A binder to this bacterial cupin domain-containing protein faces a mixed chemical problem. The site sets phenylalanine rings and other nonpolar groups among glutamates and arginines, so covering it means displacing water from both oily and charged surfaces. All structures and binding outcomes here are computational predictions, with no experimental measurement behind them.

The target sequence is: MTDPDLAPLDADAVAARLGLVAHPEGGRYRECFRSALRVRGDDGRERSASTAIYYLLAPGQRSAWHRVRADEVWHHYAGGSLRLYRLGMGPAKLGWDCPQAVVPADVWQAAEPETSAVLVGCTVAPGFEFEDFELADPATLSAAFPAEAALIARLS

The first lead, a 93-residue minibinder that meets the target with helices 2 and 4, is: MRRKVSKKERKEADKLFNEILKEAEENAGKFTHRELLKLLIRFLKTYEKYGGYKLGMKVLRQLRKVAKKDAGPDMVAHVDRIMENMRREHARQ

The predicted pose of the binder on its target:
Amino acid sequence: MTDPDLAPLDADAVAARLGLVAHPEGGRYRECFRSALRVRGDDGRERSASTAIYYLLAPGQRSAWHRVRADEVWHHYAGGSLRLYRLGMGPAKLGWDCPQAVVPADVWQAAEPETSAVLVGCTVAPGFEFEDFELADPATLSAAFPAEAALIARLS
Amino acid sequence: MRRKVSKKERKEADKLFNEILKEAEENAGKFTHRELLKLLIRFLKTYEKYGGYKLGMKVLRQLRKVAKKDAGPDMVAHVDRIMENMRREHARQ
């Protein structure tokens, strides 16, 4: 047995067990950690030092194109593999043999499960605030990244 | 410390804030999470560019009501942190 994480996830059962709710960018999530420690970024704004979420994508769901003004790390926990897209950096495939990927601040990102439901964690440091979050306008993003226009349209 | 804005810019900002406020009031109880997020982001971009504490806080109070009704406690917490950050900024003058 060389792949211990191949058991299919029951997405609804996982969501119920972990208390996951709909995420504005797609899928289901819950913030499980928000640091009480405060930091001040280069822009002068205070934020918590870090945040972490559980994030679940079932087949047919996706994390729509967005960016965050903080570094984000995706951590594979269970289920199938995940395709993580990062404009200007190339994609990453998260699974048991490559369980982490970084999306640096301000890099446009999107994600989808490859074949089956996938549970990941997402950590953001400095911690996540909607002041730092931008959902893509597909037309504007496609104009900026014309070679990726089909991919941008598919995951919007 | 906020930069001073011109009278023309203040009028523009007030118009944008009032449009957001009207949309929030007219669609309360009917927002999806994504629609509410888009409206909140429009607010944040307007406030970042122009300031406008008094009217901005009025808009946020309405967005908080909508978040409570249409989204849930996580979104309400995000709005509360935005309001707290604005209060701290304003107090520093």

Leu37→Trp, in binder helix 2, is expected to reduce affinity. The leucine nestles against target Pro24, Phe130 and Phe133, whereas the mutant cannot be placed reliably on the target. The indole is probably too large for that space.

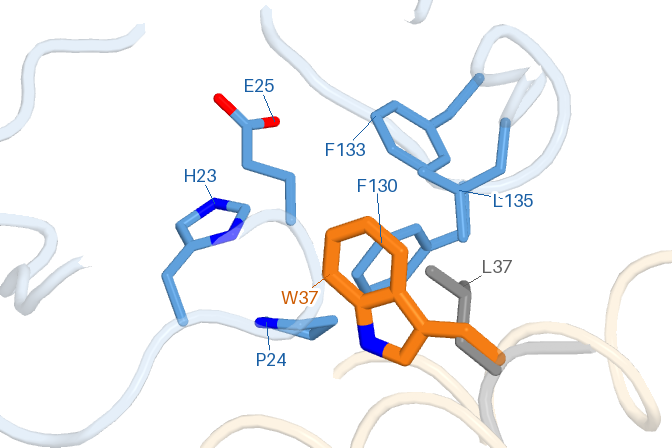
Leu37→Trp laid onto the lead's pose near target Pro24, Phe130 and Phe133, with the old side chain gray, the new one orange and target residues blue. Dashes in these pictures mark polar contacts in a single prediction; some don't hold up in repeat predictions, and the text doesn't count them.

Ile82→Glu with Arg88→Pro, both in helix 4, scores below the current lead. Ile82 rests against target Glu131, and Arg88 pairs with target Glu46. The mutant's binding mode is uncertain, but charge repulsion, a lost salt bridge or a proline-distorted helix could each contribute.

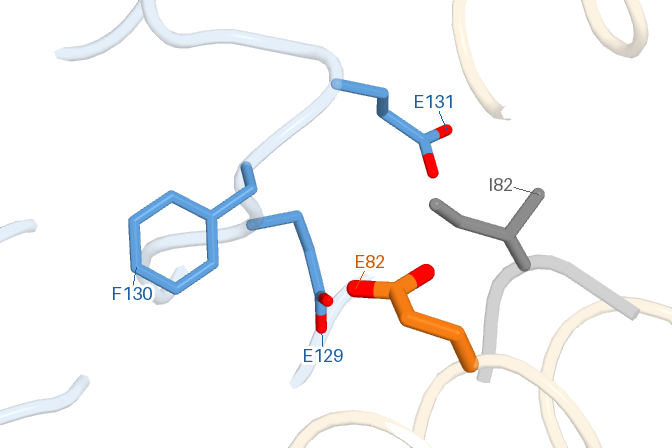
Ile82→Glu beside target Glu129, Phe130 and Glu131.

Combining Leu37→Trp with Met75→Tyr has a negative predicted effect. The original side chains reach target Phe130 from separate helices. No dependable complex emerges with two aromatics in their place, possibly because they crowd that ring.

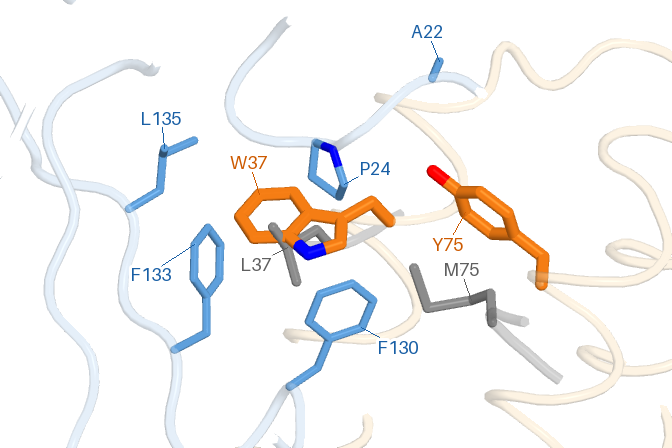
Leu37→Trp and Met75→Tyr near target Pro24, Phe130 and Phe133.

With Leu44→His and Asn85→Thr, predicted binding is weaker. Leu44, in helix 2, lies against target Phe130 and Glu131, while Asn85, in helix 4, hydrogen bonds to that glutamate. The mutant has no trustworthy placement; either histidine's polarity or threonine's shorter reach might be responsible.

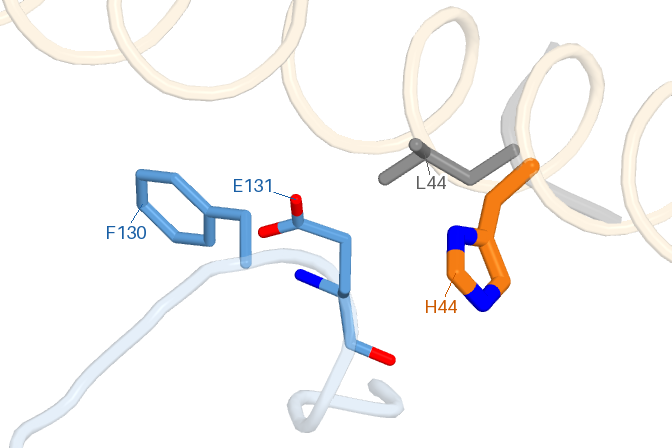
Leu44→His laid onto the lead's pose by target Phe130 and Glu131.

His78→Leu, in helix 4, scores about level with the current lead and is not kept. Histidine touches target Phe128 and Phe130. Leucine retains only Phe130, and binder Ile82 also loses contact with target Glu131. The imidazole seems dispensable in this background.

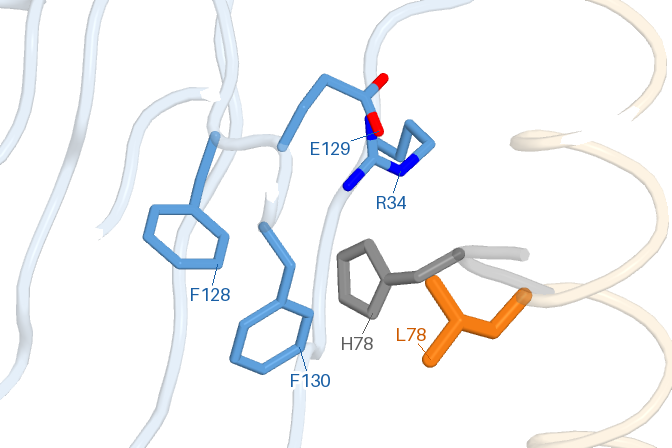
His78→Leu near target Phe128 and Phe130.

The mutant carrying Leu37→Met and Ile82→Glu is inferior by the score. Its contacts cannot be assigned with confidence. A more flexible chain against the target phenylalanines may cost entropy, and an acid beside target Glu131 may be repelled, but the effects cannot be separated.

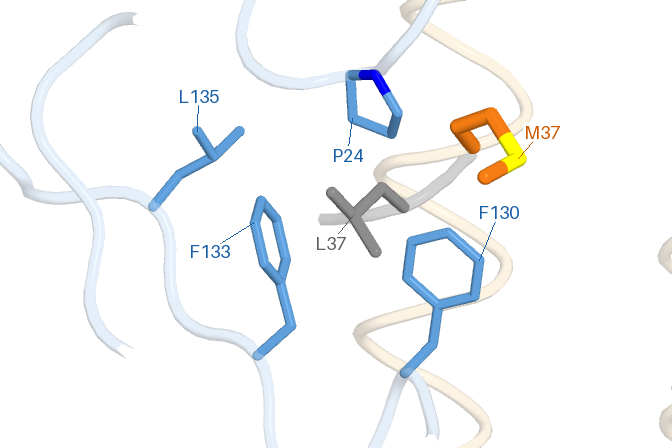
Leu37→Met among target Pro24, Phe130 and Phe133.

His33→Leu, in helix 2, is expected to enhance affinity greatly, and this mutant becomes the current lead. Histidine hydrogen bonds to the backbone of target Ala22, whereas leucine lies across Ala22, His23 and Pro24. Burying this stretch is probably worth more than a hydrogen bond for which water competes.

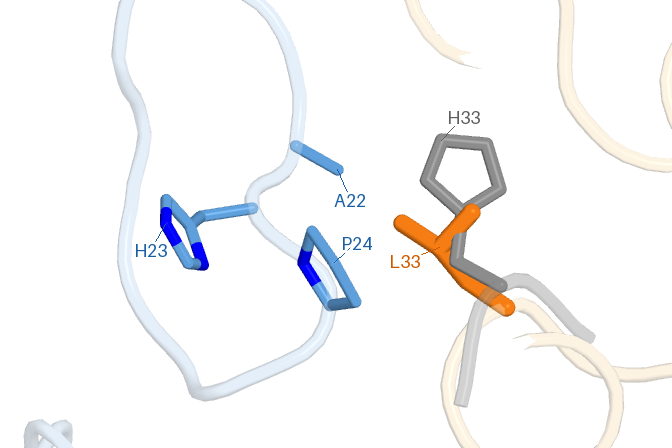
His33→Leu against target Ala22, His23 and Pro24.

On that background, Ile82→Asn with Asn85→Lys makes predicted binding much weaker. Both original residues engage target Glu131, by packing and hydrogen bonding respectively. Although lysine could in principle pair with a glutamate, no convincing complex forms, and neither mutation can be blamed alone.

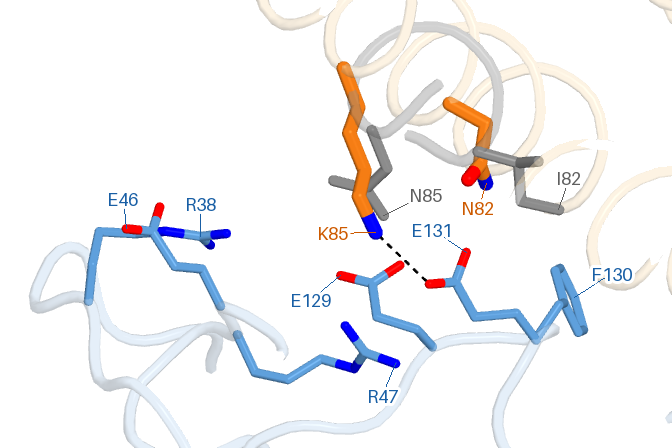
Ile82→Asn and Asn85→Lys near target Arg47, Glu129 and Glu131.

Leu33→Pro scores below the current lead. Proline keeps the contact with target Pro24 but gives up Ala22 and His23. Elsewhere, binder Asp74 gains a hydrogen bond to the backbone of target Glu31, while binder Lys45 and Glu48 lose their salt bridges to target Glu134 and Arg69. The compact ring probably covers too little surface and may shift the helix.

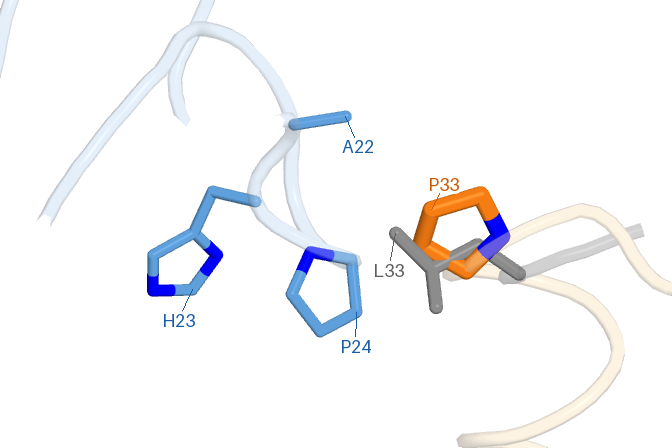
Leu33→Pro beside target Ala22, His23 and Pro24.

For Arg81→Phe, in helix 4, the predicted effect is strongly negative. The arginine forms a salt bridge with target Glu129 and lies along target Arg34 despite their like charges. Phenylalanine cannot supply that bridge, which may explain why the mutant has no well-defined placement.

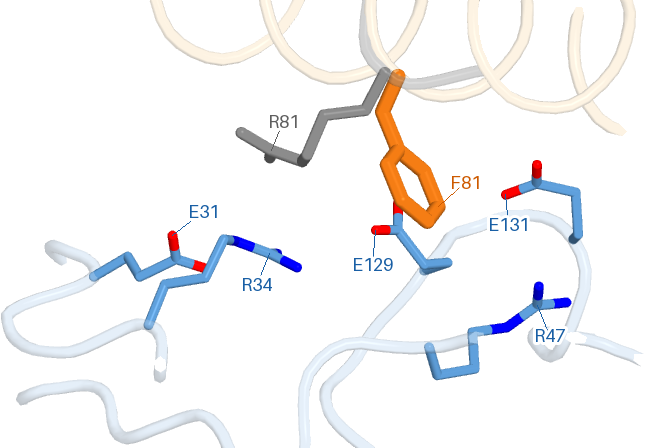
Arg81→Phe laid onto the lead's pose near target Arg34 and Glu129.

The binder mutations Arg34→Trp and Asp74→Met together give stronger predicted binding, and both are carried forward. In helix 2, an arginine close to the like charge of target Arg62 gives way to an indole touching target Glu25, Ala64 and Leu135. In helix 4, an aspartate that only grazes target Val21 and Tyr29 becomes a methionine resting on Tyr29 and Arg30. Binder Leu37 also gains contact with target Leu135. Less repulsion and more burial plausibly help, though each mutation's share is unknown.

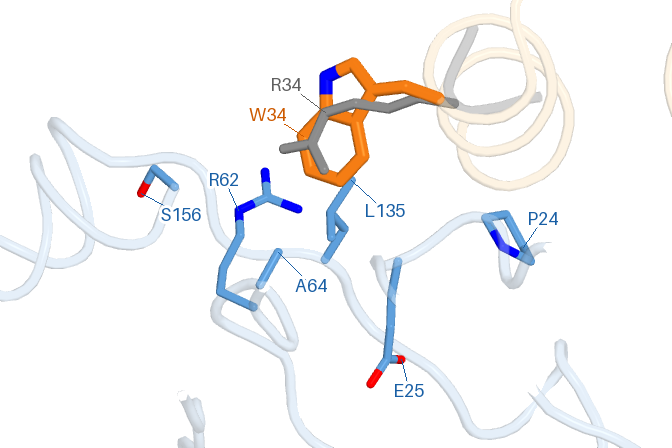
Binder Arg34→Trp among target Glu25, Arg62, Ala64 and Leu135.

Leu44→Val with Met74→Asn scores far below the current lead. Valine still touches target Phe130 and Glu131, while asparagine leaves target Tyr29 and Arg30 for Val21. Binder Ile82 switches from target Glu131 to Phe130, and binder Asn85 gains a hydrogen bond to target Glu129. Lost methionine packing is a reasonable suspect, but the shorter valine may matter too.

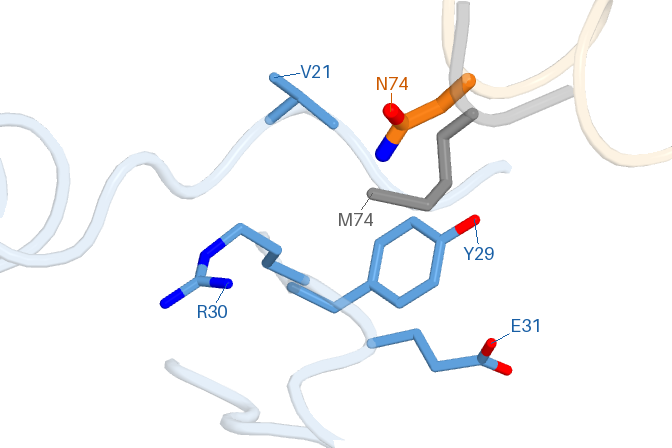
Met74→Asn near target Val21, Tyr29 and Arg30.

Met75→Phe with Arg81→Lys is expected to reduce affinity sharply. In the lead, Met75 fits against target Pro24 and Phe130 while Arg81 pairs with target Glu129; the mutant's arrangement is unresolved. A rigid ring may fit poorly, or lysine may preserve the charge without guanidinium's geometry.

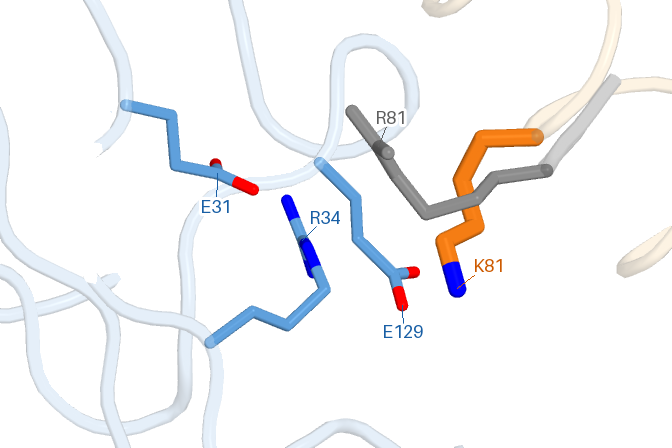
Arg81→Lys near target Glu31, Arg34 and Glu129.

Glu48→Trp, in helix 2, is far inferior by the score. Glutamate forms salt bridges with target Arg45 and Arg69, whereas tryptophan merely leans on Arg45. The bridge from binder Lys45 to target Glu134 also disappears. This basic patch appears to prefer a countercharge to bulk.

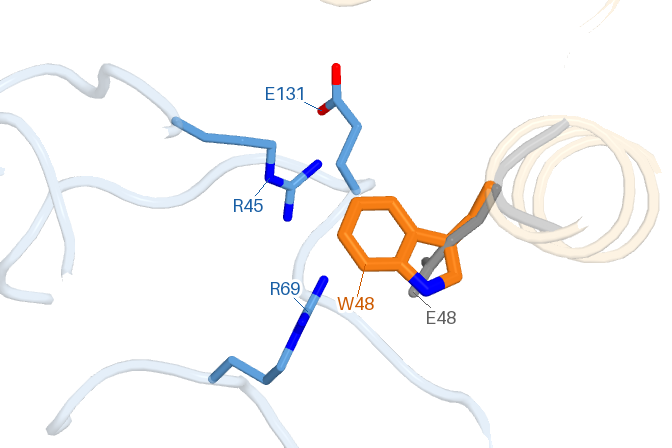
Glu48→Trp beside target Arg45 and Arg69.

Ile41→Leu, also in helix 2, has a positive predicted effect and joins the current lead. Leucine keeps the contact with target Phe133 and adds Leu135, suggesting that moving the branch point outward improves the fit. The bridge from binder Lys45 to target Glu134 is lost here too, so it seems inessential.

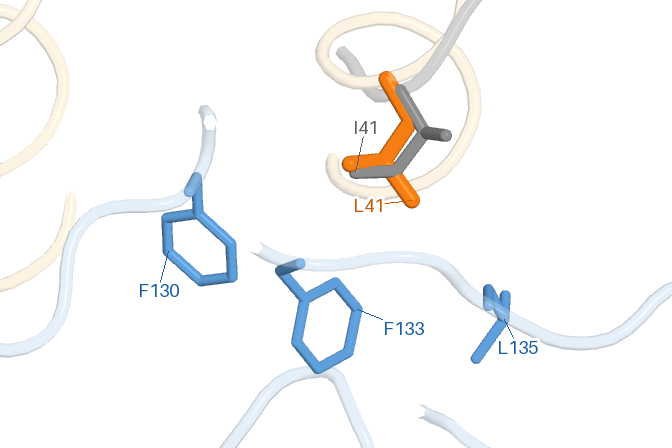
Ile41→Leu against target Phe133 and Leu135.

With Arg81→Glu, predicted binding is much weaker. The mutation puts an acid where the salt bridge to target Glu129 stood, and no reliable complex results. Any attraction to target Arg34 apparently fails to compensate.

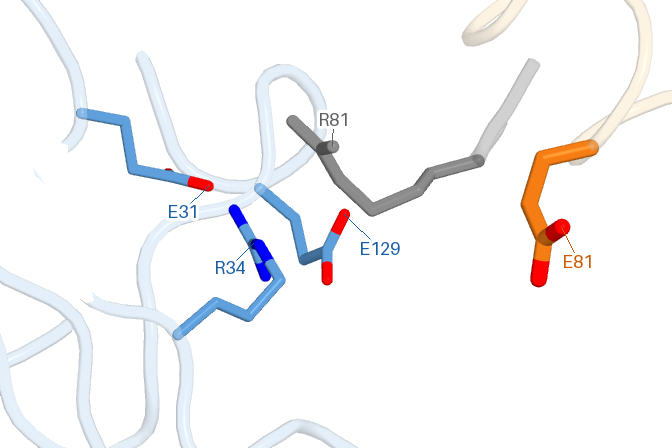
Arg81→Glu near target Glu31, Arg34 and Glu129.

His78→Phe with Arg81→Glu scores far below the current lead. In this lead, His78 hydrogen bonds to target Tyr29 besides touching Phe128 and Phe130, and phenylalanine cannot make that bond. The mutant's contacts are uncertain, and since the charge reversal is very costly alone, the effect of the ring swap remains unknown.

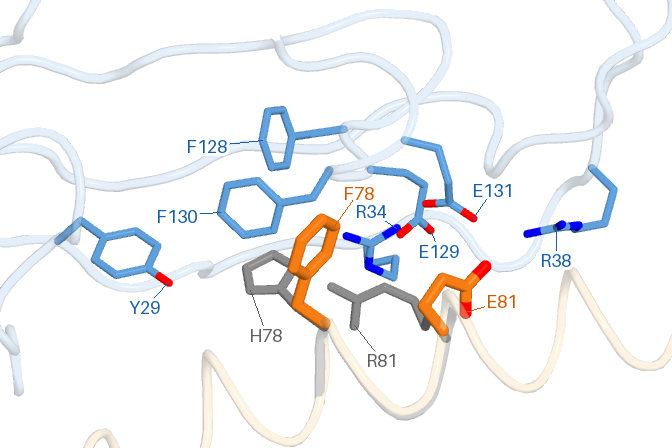
His78→Phe and Arg81→Glu laid onto the lead's pose near target Tyr29, Phe128, Glu129 and Phe130.

The best design overall carries His33→Leu, Arg34→Trp, Ile41→Leu and Asp74→Met. It scores far above the starting binder and has a confidently predicted interface.

Its sequence is: MRRKVSKKERKEADKLFNEILKEAEENAGKFTLWELLKLLLRFLKTYEKYGGYKLGMKVLRQLRKVAKKDAGPMMVAHVDRIMENMRREHARQ

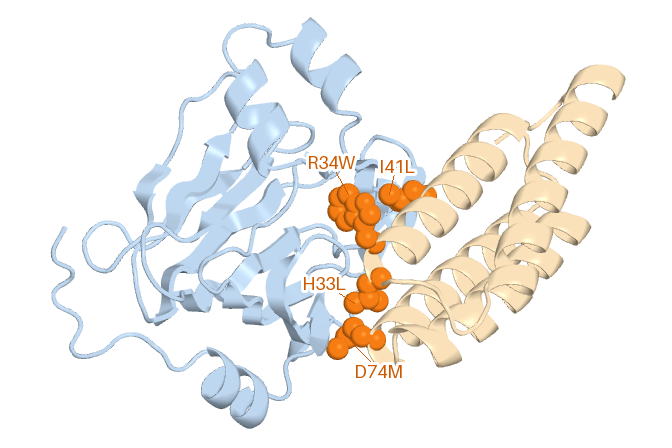
The whole final complex, with the target pale blue, the binder pale orange and side chains that differ from the start as orange spheres.

The predictions favor a closely fitted nonpolar center, with binder Leu37, Leu40, Leu41, Leu44 and Met75 covering target Pro24, Phe130, Phe133 and Leu135. They reward extending that cover with leucine at binder position 33 and, judged as a pair, tryptophan at 34 and methionine at 74. Around it they favor matched charges, particularly binder Arg81 against target Glu129 and binder Glu48 against target Arg69. Binder Ile82 and Asn85 look worth keeping beside target Glu131, though that evidence comes only from double mutants. They disfavor tryptophan at binder positions 37 and 48, histidine or proline in place of Leu33, and an aromatic or acidic replacement for Arg81.